# Side-chain changes in a minibinder against a pentapeptide repeat protein

The target was a pentapeptide repeat-containing protein from Oscillatoriales.

Target sequence: MNTGELLERYARGERDFSGLDLHQVNLAGAILWRANFADANLVKSNLKGTILIRADLSQVDLRGALLAKADLRLAKLSLADLRGADLSGADLRYTNLQGANLTGAFLHRADLTGADLSDTNLTDAVLTEAILSQVDLSKTIVQNVRLNPAIEAALEETTDYQTANFL

Starting minibinder: MIDPKILVKLYNYLEKINKEQGLTSKSFKKHVKKFLKSQGVTASDVEANKDDVQDLVDNKGFFPGVTGVTDDDIVDELESDDD

Here is the predicted structure of the unmutated complex.
Amino acid sequence: MNTGELLERYARGERDFSGLDLHQVNLAGAILWRANFADANLVKSNLKGTILIRADLSQVDLRGALLAKADLRLAKLSLADLRGADLSGADLRYTNLQGANLTGAFLHRADLTGADLSDTNLTDAVLTEAILSQVDLSKTIVQNVRLNPAIEAALEETTDYQTANFL
Amino acid sequence: MIDPKILVKLYNYLEKINKEQGLTSKSFKKHVKKFLKSQGVTASDVEANKDDVQDLVDNKGFFPGVTGVTDDDIVDELESDDD
């Protein structure tokens, strides 16, 4: 399915795009409120500035996808594969990222306020200038994560990340 | 279906108000009514598109002072007196 077909179906009221092969699709700047992409292949897709508020992206393959400045507020990304994805400046507030794989992802200046990062893998992720307010990292894999120096210092003071809090 | 552009703008409008003065369940409903009327969205449009409105009222703590508002409450508000 190409961009034009997808956007035409969405405009007619269709929301279910689950399980589709959409690798390398260009949806930059599209408005896809509540779109269901569960289990879809979005590998190396262009989703820059895409509006995905309340979208279902559970178990989606987003490896290497471009999501810079995407609006993902309240989206479901549980168990998503986001390895190497570019989420720089994305709005991820109150996103469900439970069990997602963000290994090597770029989250510079992303807003993760209130996101559920339980069982999320942030190994090698870049979170410089990310906002982590109301995020619990106690069940998150944070090995080799690049953070703001103050947050890194707070994490290093605990031998167990279960007590880390961000204001 | 309610135009997704309207719903995105409504979300941004409500967020601005919440940051500036906070939202209660009463003020949330009044602001939603004011905005939807300004966009030509009627009580009938909401009634026919409850799924679109349900996600708005189920804010999952995004607007912490807003609890217990239902899509029927929005329909009722849109049908109420103009002021």
């Amino acid at each position: 399915m190409n961009t034009g077909e997808l956007l035409e179906r969405y405009a007619r009221g269709e929301r279910d795009f689950s399980g589709l092969d959409l690798h390398q699709v260009n949806l930059a700047g599209a408005i896809l409120w509540r779109a269901n992409f569960a289990d879809a292949n979005l590998v190396k897709s262009n989703l820059k500035g895409t509006i995905l508020i309340r979208a279902d992206l559970s178990q989606v393959d987003l490896r290497g996808a471009l999501l810079a400045k995407a609006d993902l507020r309240l989206a479901k990304l549980s168990l998503a594969d986001l390895r190497g994805a570019d989420l720089s400046g994305a709005d991820l507030r109150y996103t469900n990222l439970q069990g997602a794989n963000l290994t090597g992802a770029f989250l510079h200046r992303a807003d993760l306020t209130g996101a559920d990062l339980s069982d999320t893998n942030l190994t090698d992720a870049v979170l410089t200038e990310a906002i982590l307010s109301q995020v619990d990292l106690s069940k998150t894999i944070v090995q080799n994560v690049r953070l703001n120096p103050a947050i890194e210092a707070a994490l290093e003071e605990t031998t167990d990340y279960q007590t880390a809090n961000f204001l | 279906m309610i135009d997704p552009k309207i719903l995105v703008k409504l979300y941004n409008y409500l967020e601005k108000i919440n940051k500036e003065q906070g939202l209660t369940s009463k003020s949330f409903k009044k602001h939603v009514k004011k905005f939807l009327k300004s966009q030509g969205v009627t009580a009938s449009d909401v009634e026919a598109n409850k799924d679109d409105v349900q996600d708005l009222v189920d804010n999952k703590g995004f607007f912490p002072g807003v609890t217990g508002v239902t899509d029927d409450d929005i329909v009722d508000e849109l049908e109420s007196d103009d002021d």

All structures and binding effects described here were computed, and none was measured.

## Helix 1, helix 4 and the following loop

The first variant introduced Y11R into the starting design, which served as the initial template. In helix 1 of the binder, Y11 had rested against target W33 and L74 and hydrogen-bonded to R54. Predicted affinity decreased. The variant could not be placed reliably, probably because arginine removed a ring from a hydrophobic patch and added positive charge near target arginines.

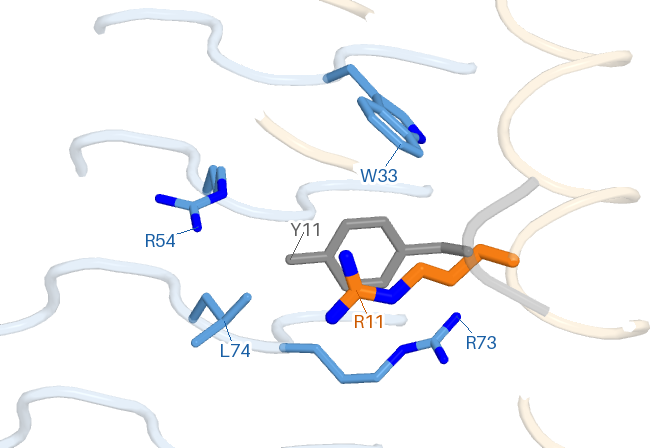
Y11R with target W33, R54, R73 and L74, showing the old side chain in gray, the new one in orange and target residues in blue. Dashes in these pictures mark polar contacts in a single prediction; the text counts only contacts that most of the models share.

D55E lengthened an acid in helix 4 that lay against target R34 and R54, with a salt bridge to R34 and a backbone hydrogen bond to R54. Predicted binding was essentially unchanged, and the template was kept. The salt bridge moved to R54 while the other contacts remained, suggesting an even trade between arginines.

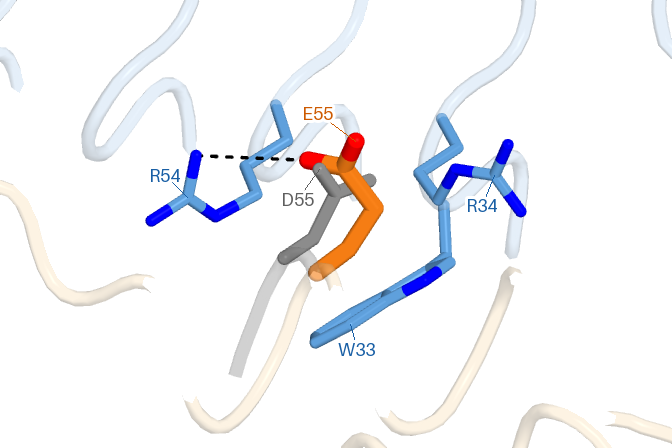
D55E with target W33, R34 and R54.

K60A shortened a loop lysine that only grazed target R54, L74 and Y94. This variant scored below the template and had no dependable binding pose. The lysine's light contacts did not explain the loss.

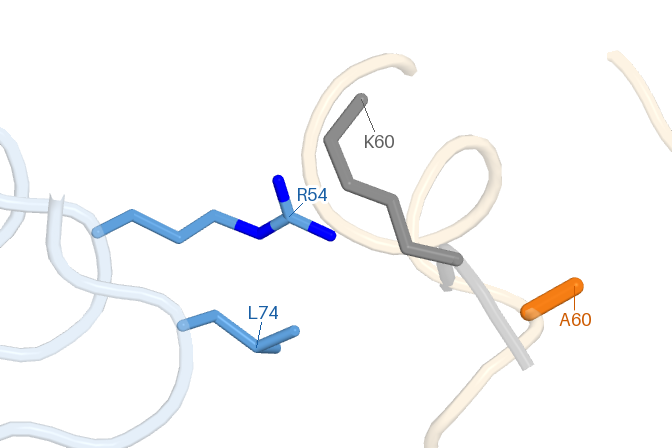
K60A, overlaid on the template's pose, with target R54 and L74.

In the same loop, F62Y added a hydroxyl to a ring lying against target R73, R93 and Y94. Predicted affinity held steady, so F62 stayed. Tyrosine gained a hydrogen bond to R73 but lost contact with R93, and binder V8 parted from target I51; these changes may have cancelled out.

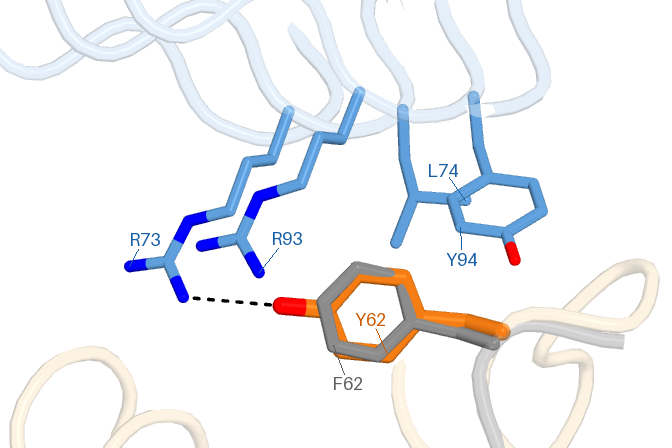
F62Y with target R73, L74, R93 and Y94.

K19E reversed the charge of a helix 1 lysine close to the likewise positive target R93. The variant scored level with the template and was not adopted. Glutamate only brushed R93, suggesting that the position was too peripheral for its charge to matter much.

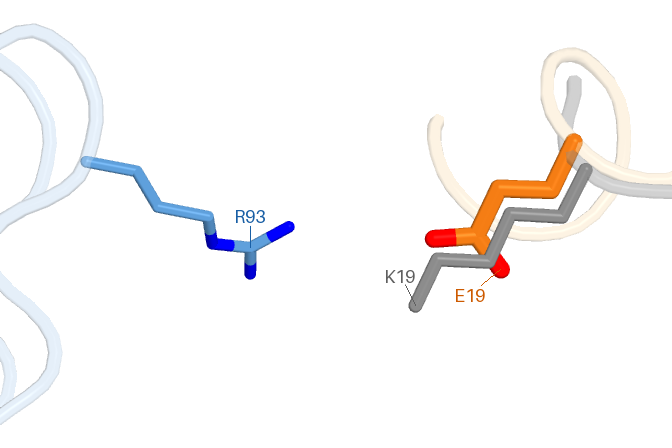
K19E with target R93.

K60L put a hydrophobic side chain at the loop position that skimmed target R54, L74 and Y94. Predicted binding was weaker, again without a reliable pose. Since neither alanine nor leucine could stand in, lysine's length or charge may have supported the loop.

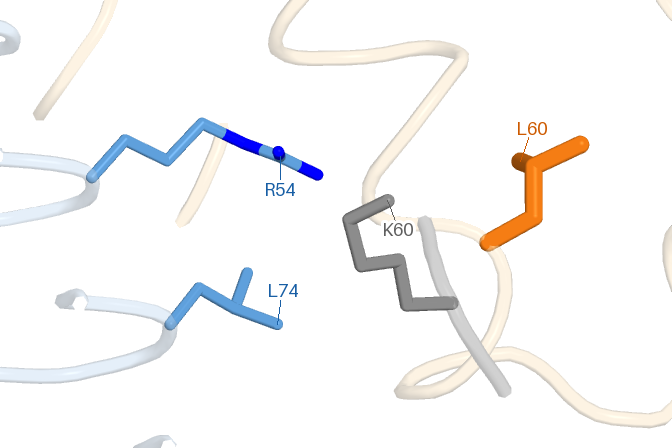
K60L, overlaid on the template's pose, with target R54 and L74.

D52T removed a helix 4 acid that formed a salt bridge with target R34. Predicted affinity showed no clear change, and the template stood. Threonine made only marginal contact with target W33. The bridge appeared dispensable, perhaps because binder D55 also paired with R34.

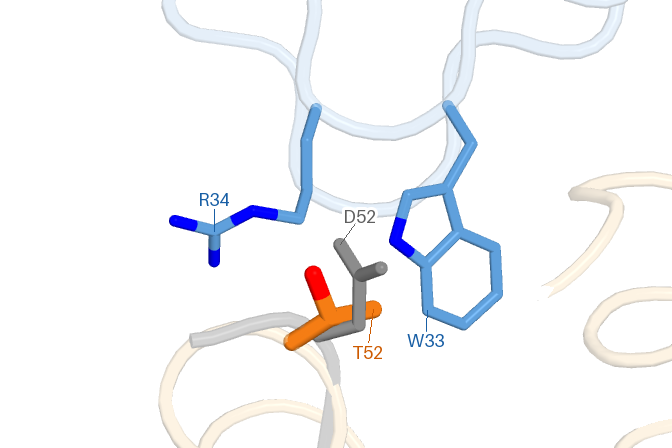
D52T with target W33 and R34.

## The middle of helix 1 and the neighboring loop

Y11F removed the hydroxyl from the tyrosine that contacted target W33 and L74 and hydrogen-bonded to R54. Predicted affinity increased, and this variant became the template. The hydrogen bond was gone, but the ring now also reached target I53 and R73, and binder K60 settled against L74. A wholly nonpolar ring probably fitted this patch more snugly.

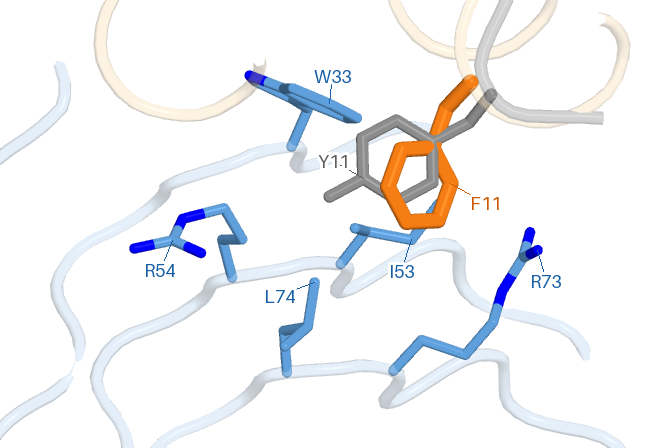
Y11F with target W33, I53, R54, R73 and L74.

N12R replaced the adjacent asparagine, which hydrogen-bonded to target R73. The variant scored far below the template. Arginine brought positive charge close to R73, and binder V8 lost contact with target I53. Exchanging a hydrogen bond for repulsion likely disturbed the helix's fit.

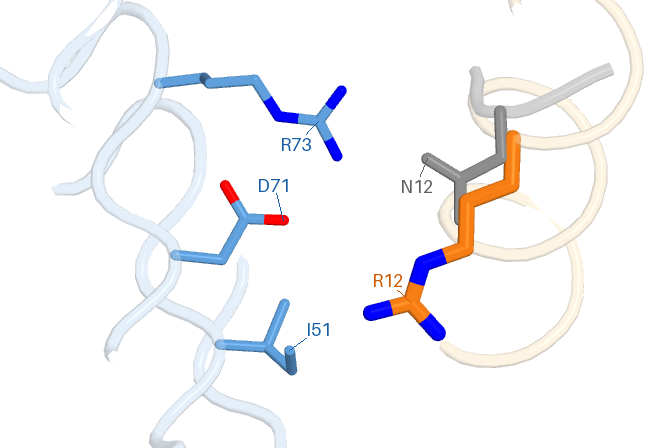
N12R with target I51, D71 and R73.

D58E/F62Y altered two loop residues. Binder D58 had made a salt bridge and a backbone hydrogen bond with target R54, while F62 lay against R73, L74, R93 and Y94. Predicted binding was comparable to the template's, and neither mutation was kept. E58 retained only the backbone bond, and Y62 touched only L74 and Y94. The lost arginine contacts apparently contributed little.

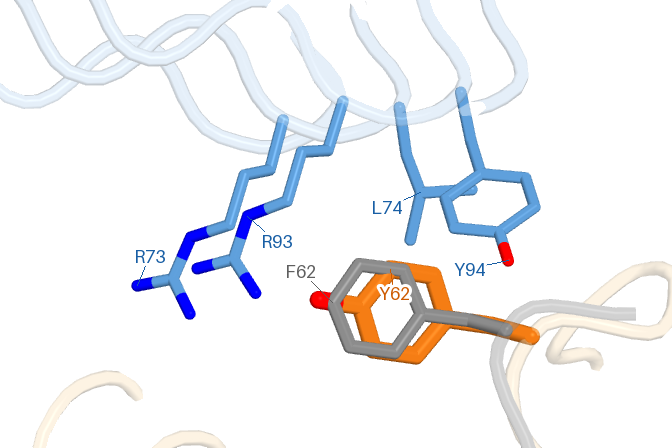
F62Y in the D58E/F62Y variant, with target R73, L74, R93 and Y94.

E15L removed the helix 1 carboxylate that formed salt bridges with target R73 and R93. Predicted affinity decreased sharply, and the binder's position became uncertain. Leucine cannot balance either charge, so these bridges probably helped anchor the helix.

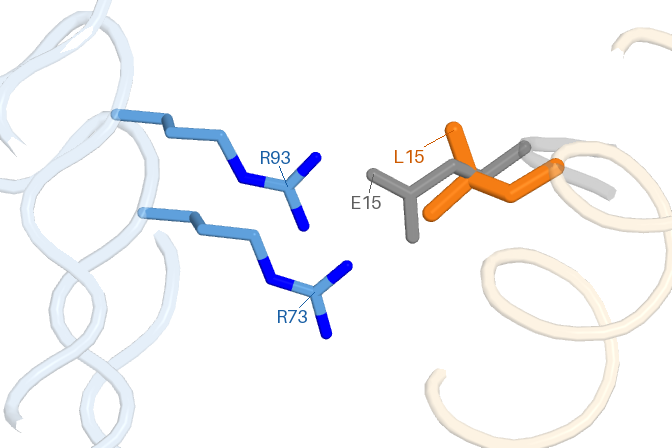
E15L with target R73 and R93.

F11Y/K60R changed the ring contacting target W33, I53, R73 and L74, together with the lysine lying against L74 near R54. The pair scored below the template. Y11 lost contact with I53 and R73. R60 stayed against L74 and hydrogen-bonded to its backbone, but remained near the positive R54. Undoing Y11F could account for the decline, although the effect of K60R was not isolated.

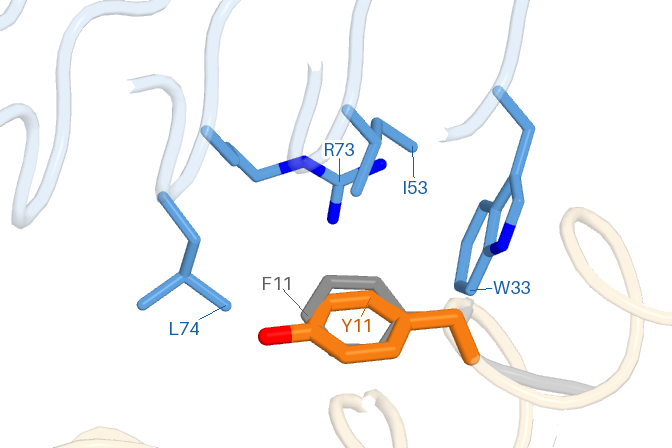
F11Y in the F11Y/K60R variant, with target W33, I53, R73 and L74.

## The N-terminal half of helix 1

L7H/F11H substituted histidine for two hydrophobic residues: L7, which contacted target W33, and F11, which met W33, I53, R73 and L74. Predicted binding was much weaker, and no trustworthy pose emerged. Polar rings presumably suited this nonpolar surface poorly, but the loss could not be assigned to either mutation alone.

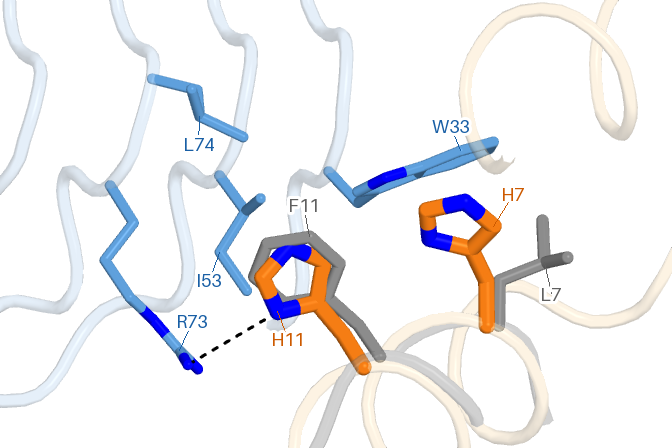
L7H/F11H with target W33, I53, R73 and L74.

P4A replaced a proline near the start of helix 1 that leaned on target Y10. Predicted affinity stayed about the same, leaving the template in place. Alanine kept the Y10 contact, although binder V8 drew away from target I53. Either small nonpolar residue seemed adequate.

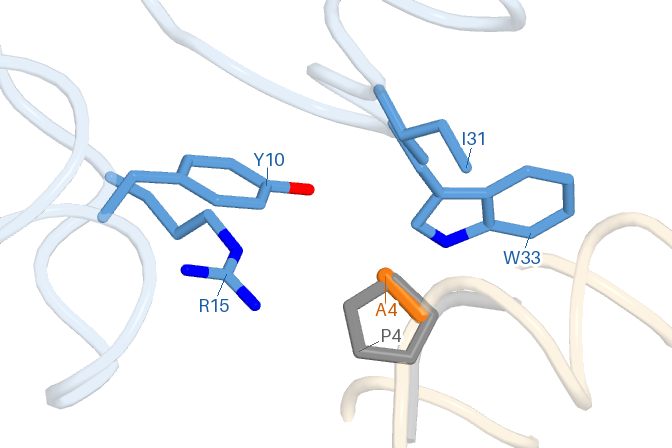
P4A with target Y10, R15, I31 and W33.

P4A/L7M combined that mutation beside target Y10 with a change to the leucine touching W33. The variant scored above the template and replaced it. A4 now touched both Y10 and W33, M7 maintained contact with W33, and binder D52 gained a hydrogen bond to it. Because P4A alone had been neutral, the gain pointed to L7M, by itself or together with alanine. Flexible methionine may have conformed better to the tryptophan ring.

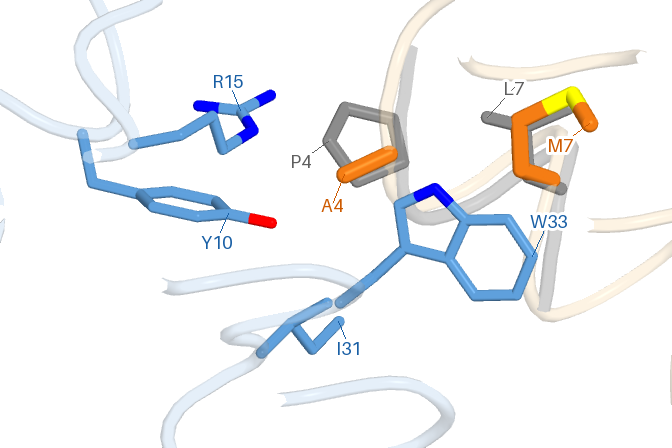
P4A/L7M with target Y10, R15, I31 and W33.

## Helix 5 and the arginine-facing part of helix 1

I74F enlarged a residue in the binder's helix 5 that had no persistent contact with the target. Predicted affinity decreased. Phenylalanine made no lasting contact either, but the hydrogen bond from binder D52 to target W33 disappeared. The effect was probably indirect, perhaps through the binder's own packing.

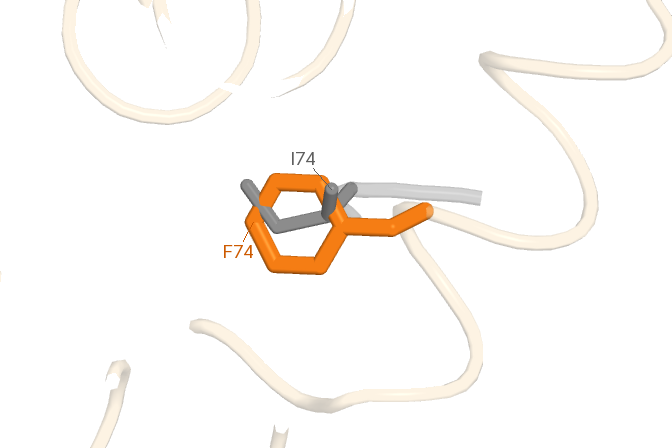
I74F in the binder, with no target residue close enough to be drawn.

E15D shortened the acid that paired with target R73 and R93. Predicted binding was stronger, and the mutation was carried forward. Aspartate preserved both salt bridges, while binder K19 moved near R93 and D52 lost its hydrogen bond to W33. These contacts did not explain the gain, though a shorter acid may lose less freedom on binding.

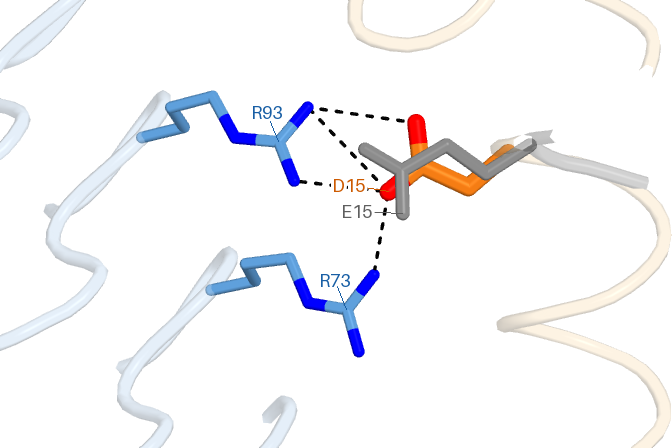
E15D with target R73 and R93.

## The resulting interface

The best design carried P4A/L7M/Y11F/E15D. Its predicted binding was far stronger than that of the starting design, and its interface was modelled with confidence.

Final minibinder: MIDAKIMVKLFNYLDKINKEQGLTSKSFKKHVKKFLKSQGVTASDVEANKDDVQDLVDNKGFFPGVTGVTDDDIVDELESDDD

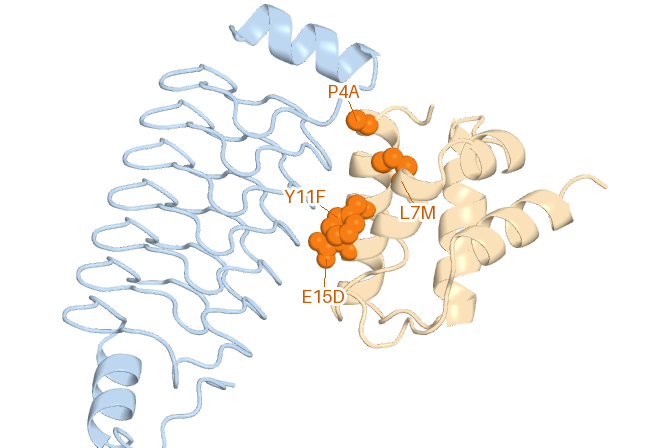
The final complex, with the target in pale blue, the binder in pale orange and side chains that differ from the start as orange spheres.

The predictions favored a nonpolar face on helix 1, with binder A4, M7, V8 and F11 covering target Y10, W33, I51, I53 and L74. Phenylalanine was preferred over tyrosine or arginine at position 11, and methionine at position 7 was favored in combination with A4. Further along, target R73 and R93 called for an acid at binder position 15, preferably aspartate, and R73 suited a neutral hydrogen-bonding partner such as N12.

Binder D52, D55 and D58 engaged target R34 and R54 but tolerated the changes tried, as did K19. In the loop, either phenylalanine or tyrosine served at position 62 against target L74 and Y94, while position 60 was best left as lysine. The predictions argued against arginine at binder positions 11 and 12, paired histidines at 7 and 11, leucine at 15, alanine or leucine at 60, and phenylalanine at 74.